# Mutating a minibinder against a DUF3126 protein

The target is a DUF3126 domain-containing protein from Hyphomicrobiales.

Target sequence: MSPDEIKKISAYLKKMFGSGISVQLRANQSDSVEVLMNSEFIGLIYRNNDEGEISYHFAMSILEEDL

Starting minibinder: SARRREAAEEAERFAREARRSGSRHMVASFPPNGAFSLAFGLPEAEEEMEAALEALVRQMSREQMRRLLRLLKSRGTGKFIRLFRRVLERRLRQ

Modelled complex:
Amino acid sequence: MSPDEIKKISAYLKKMFGSGISVQLRANQSDSVEVLMNSEFIGLIYRNNDEGEISYHFAMSILEEDL
Amino acid sequence: SARRREAAEEAERFAREARRSGSRHMVASFPPNGAFSLAFGLPEAEEEMEAALEALVRQMSREQMRRLLRLLKSRGTGKFIRLFRRVLERRLRQ
């Protein structure tokens, strides 16, 4: 994702979830960023380009050993 | 940490699978052996997020809701986490 996309996504997340939201770039992953809430990882945003339509999705996974 | 990185990698794997299986607003998985995973498209408003979370929770068993609620209580107090907990708690009271 471009720096401009990251900036827009970050602004959206702060509008929706509050100022404690930040995004972190991922090594070797151009289509996603990590989402942190008050420095705690809560999931990622991934970019989808399906038939020329760009959309952004939130995804999270919680390992069974953490339940 | 290693657990955090592993969780992020699993979330990415699930997101790719959810994308290939078709575009859905919210998709979740509770495999018997593995991670709890969910993915959904970002809503334009907070009330749309709450409705999407309620629709997801409506598909969950009470055991799944209790396990997820326990986890979310340990994840902190951010606005999204509080909203998700509120939806779960409301559903469990029914």

The structures and binding outcomes here are computational estimates, and none has been measured.

## 1. A8I and F36I

From what the model says, the binder mutations A8I and F36I likely enhance binding. Position 8, in helix 1, rests against target F41, and isoleucine offers that ring more hydrophobic surface than alanine does. Position 36, in strand 2, gives up its side-chain contact with target I62 but keeps their backbone hydrogen bond. Either change could be responsible, and this mutant becomes the parent for the next mutations.

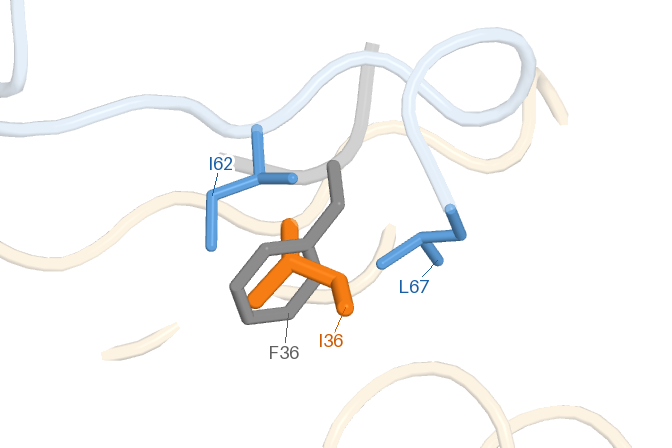
F36I near target I62 and L67, with the old binder laid onto the new pose, the old side chain gray, the new one orange and target residues blue. Throughout, dashed lines are the polar contacts of just the one model drawn; some don't hold up in repeat predictions, and the text doesn't count them.

## 2. A35R and I36S

Under A35R and I36S, predicted binding is far worse. In the parent, A35 only grazes target I62, L63 and E64, while binder I36 pairs its backbone with target I62. The model cannot place the mutant reliably, so its contacts are unknown. A long charged residue beside a small polar one may unsettle this stretch of strand 2. The parent stays.

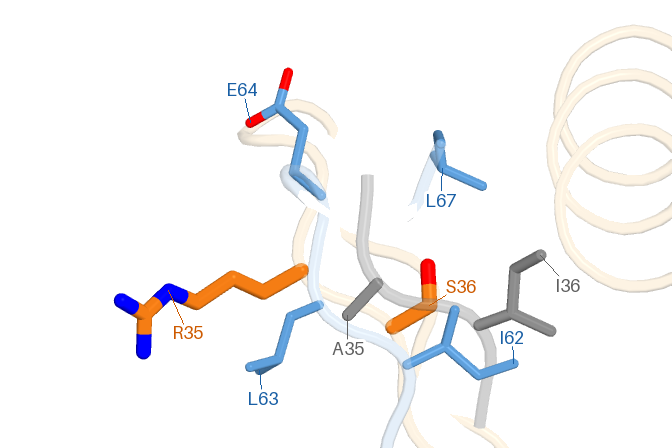
I36S and A35R, shown with target I62, L63, E64 and L67.

## 3. I8A and K79E

Compared with the parent, I8A with K79E produces looser predicted binding. Alanine at position 8 still touches target F41, with less surface to offer. In helix 4, E79 keeps the backbone hydrogen bonds to target K15 and M16, and now leans on K15 as well as M16. Since position 79 loses no contact, the smaller residue at 8 is the likelier cause. Neither mutation is kept.

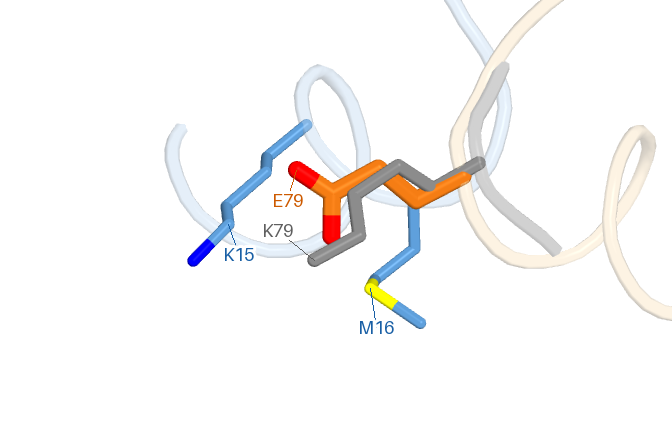
K79E beside target K15 and M16.

## 4. A35Y and R75N

The model suggests that A35Y and R75N diminish binding. The tyrosine spreads over target S61, I62 and L63, but binder E6 and A7 lose their hold on L63. In helix 3, the shorter, neutral N75 cannot replace the salt bridge from R75 to target E40. These losses may outweigh the new packing, and the parent is unchanged.

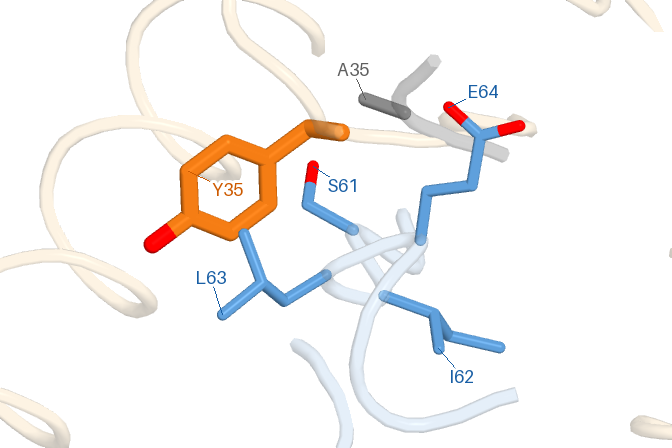
A35Y alongside target S61, I62, L63 and E64.

## 5. E6R and F40W

With E6R and F40W, computed binding is far better. In helix 1, E6 sits near the like-charged target E65, and arginine turns that repulsion into a salt bridge. In strand 2, W40 retains the phenylalanine's contacts with target F17 and F58, and adds a hydrogen bond to target Y12. Tryptophan suits such a spot because it is both aromatic and a hydrogen bond donor. Both changes plausibly help, and the mutant becomes the parent.

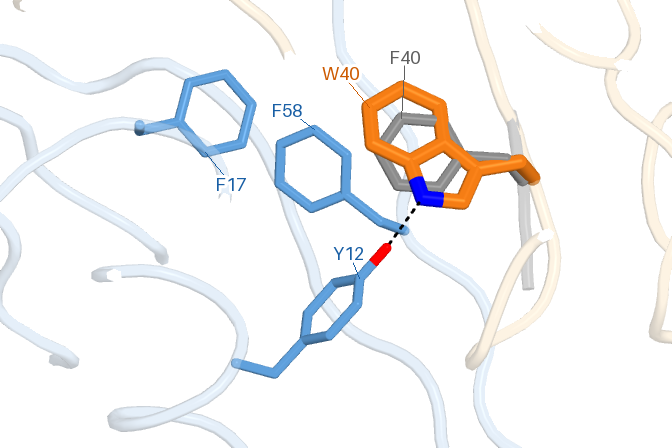
F40W among target Y12, F17 and F58.

## 6. R6L and L68M

Relative to the parent, R6L and L68M give much looser modelled binding. Leucine at position 6 loses the salt bridge to target E65 and only brushes target L63. In helix 3, M68 keeps the contact with target L67 and also reaches I62. The lost charge pair looks like the main cost, though it is not tested alone. Both mutations are dropped.

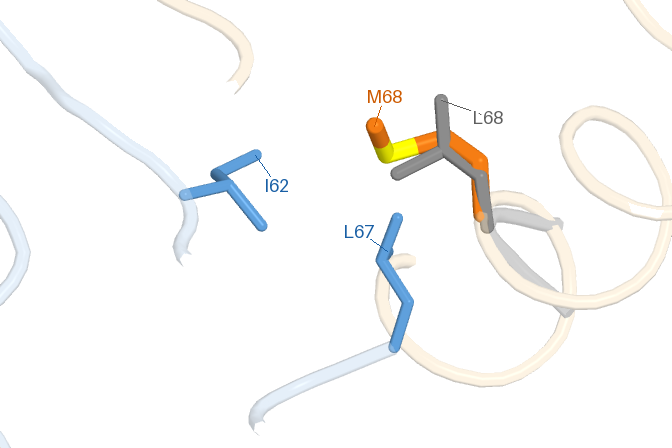
L68M next to target I62 and L67.

## 7. R4D and L38V

According to the model, R4D and L38V likely have little effect on binding. In helix 1, D4 stays against target F41 but loses the arginine's hydrogen bond to target Q24 and salt bridge to E34. In strand 2, V38 preserves both the backbone pairing and the packing with target M60. A new hydrogen bond from binder R3 to the backbone of target F41 may offset the losses. The parent is retained.

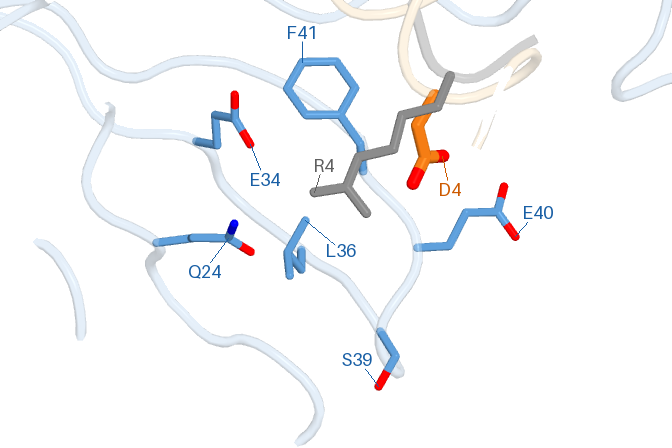
R4D with nearby target residues, including Q24, E34 and F41.

## 8. R4K and W40L

Under R4K and W40L, binding is predicted to be far worse. K4 keeps the salt bridge to target E34, though not the hydrogen bond to Q24. L40 still pairs with target F58 but no longer reaches target Y12 or F17. Because position 4 accepts a harsher change in mutant 7, losing the large aromatic at 40 probably does most of the damage. The parent stays.

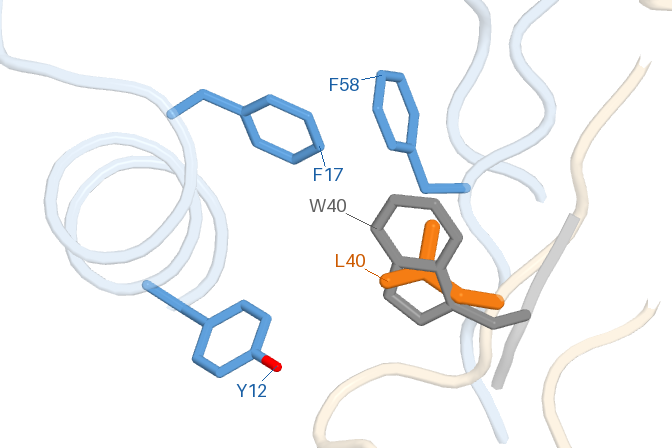
W40L, shown with target Y12, F17 and F58.

## 9. L38Y and R75P

Set against the parent, L38Y and R75P produce much looser predicted binding. Y38 keeps the leucine's contacts with target M60, while P75 loses the salt bridge to target E40 and makes no lasting contact. Binder W40 also loses its hydrogen bond to target Y12. Proline may distort helix 3, and tyrosine may crowd the paired strands. Neither is carried forward.

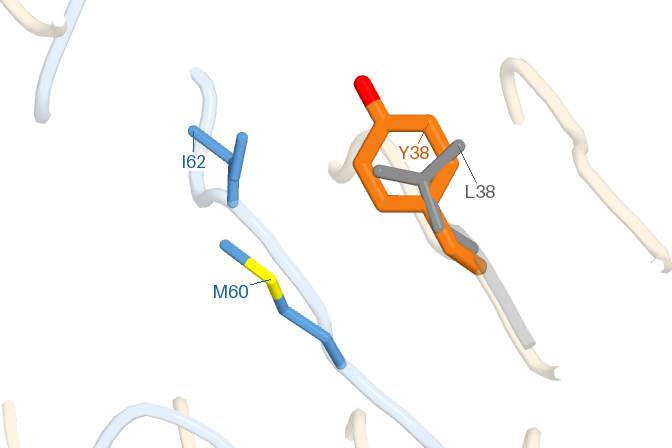
L38Y near target M60 and I62.

## 10. E12V and L38F

From what the model says, E12V and L38F likely diminish binding sharply. In helix 1, E12 forms a salt bridge with target R26 and touches target L44, and valine trades both for a contact with target Y46. F38 holds on to target M60 and adds I62, while binder R3 and R4 switch charge partners. The missing salt bridge could be to blame, as could another bulky ring at 38. The mutant is discarded.

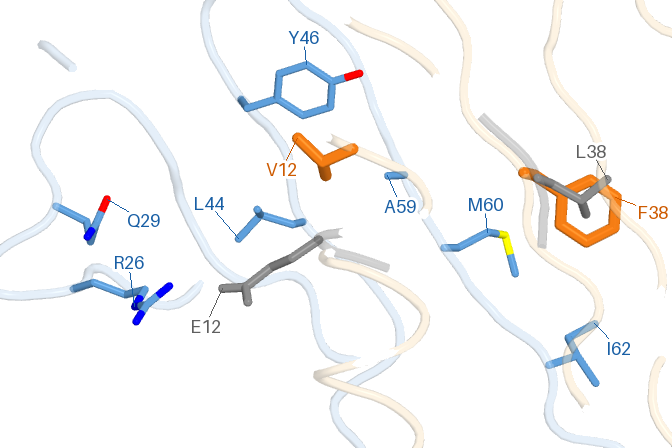
L38F and E12V with target residues including R26, L44, Y46, M60 and I62.

## 11. A39T and W40F

With A39T and W40F, modelled binding is worse. In strand 2, T39 lies against target A59 just as alanine does. F40 keeps the aromatic contacts with target F17 and F58 but loses the hydrogen bond to target Y12. That suggests tryptophan contributes more than a hydrophobic ring, although the threonine may carry its own cost. The parent stands.

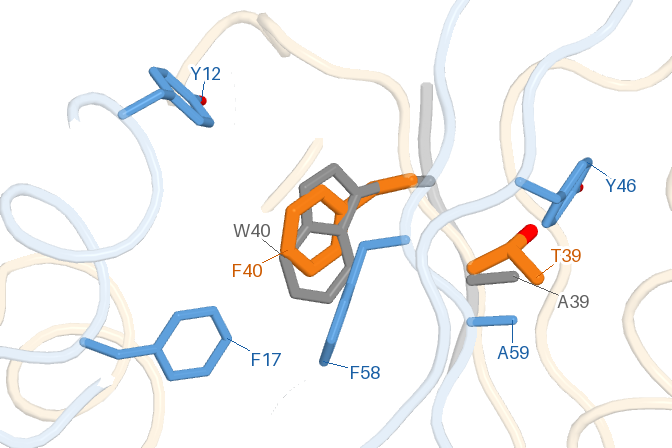
W40F and A39T with target Y12, F17, Y46, F58 and A59.

## 12. A39Y and K79E

Compared with the parent, A39Y and K79E produce tighter predicted binding. Y39 keeps the contact with target A59 and extends to target H57, covering more of that strand. E79 retains its backbone hydrogen bonds and forms a salt bridge with target K15, which lysine cannot do. K79E also appears in mutant 3, which lacks that bridge and fares worse, so its value may depend on its surroundings, or the gain may come from Y39. Both mutations enter the new parent.

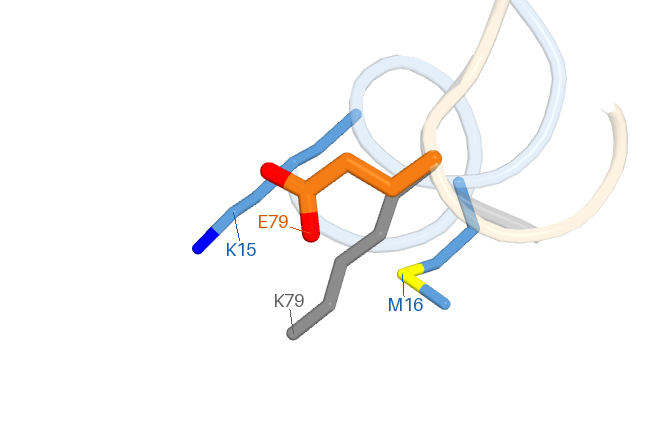
K79E, shown with target K15 and M16.

## 13. M26A and A35V

The model indicates that M26A and A35V likely weaken binding. Binder position 26 lies in a loop with no persistent target contact before or after, and V35 touches target L63 as alanine does. Elsewhere, binder I81 loses a backbone hydrogen bond to target M16, and binder I36 leaves target L67. Contacts at the mutated positions do not explain the result. The parent is kept.

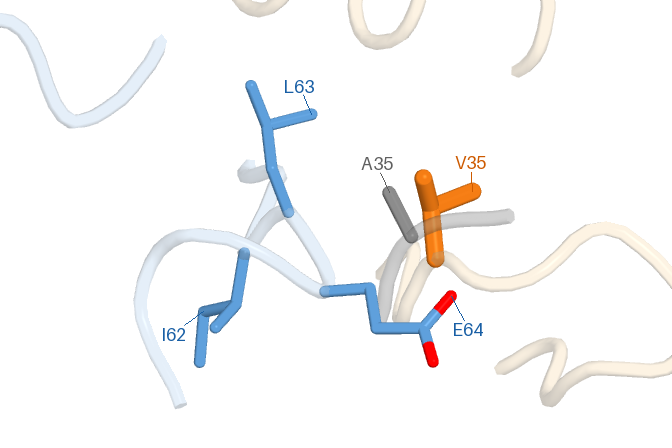
A35V beside target I62, L63 and E64.

## 14. L68F and L71M

Under L68F and L71M, predicted binding is essentially unaffected. In the parent's helix 3, L68 touches target L67 and binder L71 touches target I62. Each replacement reaches both of those residues, but binder G34 loses its backbone hydrogen bond to target E64. This patch seems to accept different hydrophobic side chains without rewarding the extra reach. The leucines stay.

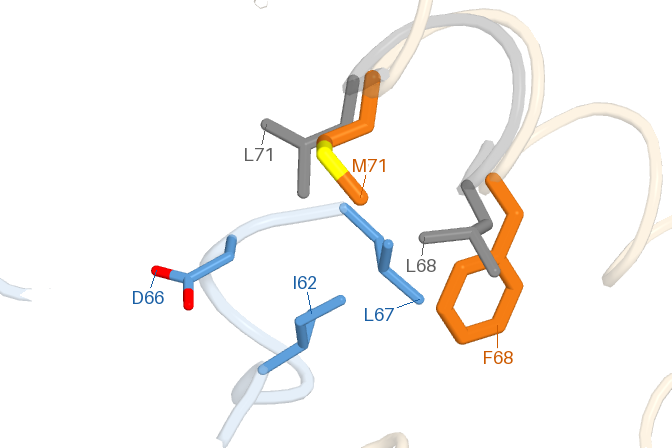
L71M and L68F near target I62, D66 and L67.

## 15. E12V and F30N

Relative to the parent, E12V and F30N give much looser computed binding. V12 again exchanges target R26 and L44 for Y46, and binder R4 again leaves target Q24 and E34. In a binder loop, N30 loses the phenylalanine's contact with target E64. Both mutants containing E12V fall steeply, which points to the glutamate as an anchor for helix 1, though neither isolates it. The parent is unchanged.

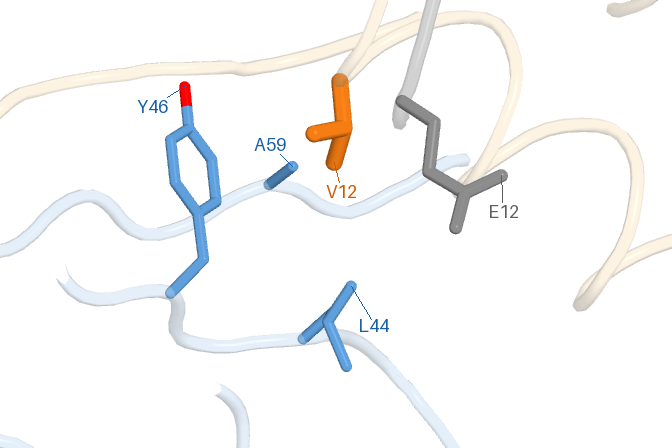
E12V with target L44, Y46 and A59, the old binder laid onto the new pose.

## 16. R4S and A11G

By the model's estimate, R4S and A11G likely diminish binding. S4 loses the polar links to target Q24 and E34 and only skims target F41. G11 makes a backbone hydrogen bond to target S61 but lacks the methyl group that nestles against target L44 and A59. Glycine may also loosen helix 1. Since mutant 7 tolerates losing the same polar links, reduced packing or helix stability is the likelier explanation. Neither mutation is kept.

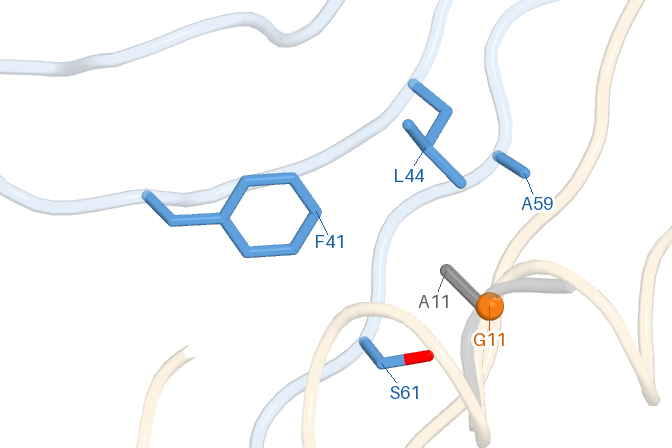
A11G among target F41, L44, A59 and S61.

## 17. W40F and T77G

With W40F and T77G, binding is expected to be worse. F40 stays paired with target F58 but again loses the hydrogen bond to target Y12. In a binder loop, T77 has only a glancing contact with target F17, whereas glycine forms a backbone hydrogen bond with target G18. The outcome echoes mutant 11 and strengthens the case for tryptophan at 40. The parent stays.

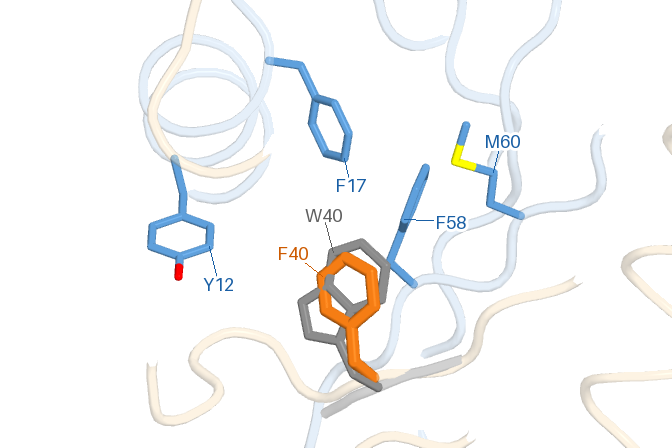
W40F with target Y12, F17, F58 and M60.

## The resulting design

The best design overall is mutant 12, which carries E6R, A8I, F36I, A39Y, F40W and K79E and is predicted to bind far better than the starting minibinder.

Final sequence: SARRRRAIEEAERFAREARRSGSRHMVASFPPNGAISLYWGLPEAEEEMEAALEALVRQMSREQMRRLLRLLKSRGTGEFIRLFRRVLERRLRQ

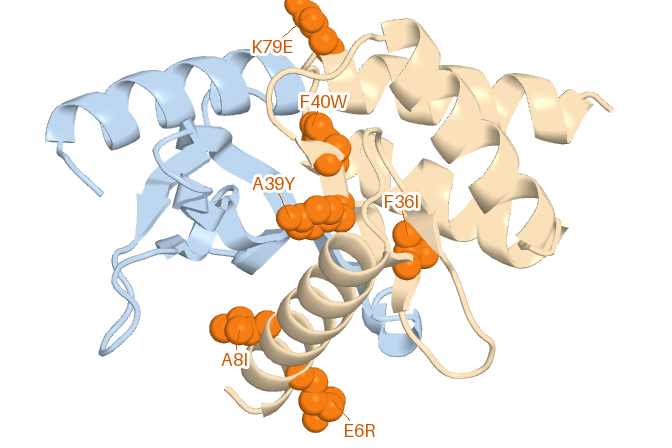
The whole final complex, with the target pale blue, the binder pale orange and the side chains that differ from the start as orange spheres.

## What this target wants from a binder

The predictions favor a binder that extends the target's sheet, with binder positions 36, 38, 40 and 42 pairing backbones with target I62, M60, F58 and Y56. Because the mutations come in pairs, preferences at single positions are inferences. The best supported is tryptophan at 40, which lies against target F58 and hydrogen bonds to target Y12. Around it, the favored strand has alanine at 35, isoleucine at 36, a modest aliphatic side chain at 38 and tyrosine at 39.

On helix 1, the predictions favor matched charges, with arginine at 6 facing target E65 and glutamate at 12 facing target R26. Between them, isoleucine at 8 covers target F41 and alanine at 11 fits against target L44. Binder positions 68 and 71 accept more than one hydrophobic side chain near target I62 and L67, while helix 4 holds the backbone of target K15 and M16 and accommodates glutamate at 79.

The predictions argue against removing the charges at 6 and 12, shrinking W40, enlarging A35, placing an aromatic ring at 38, or putting proline or glycine into the contacting helices.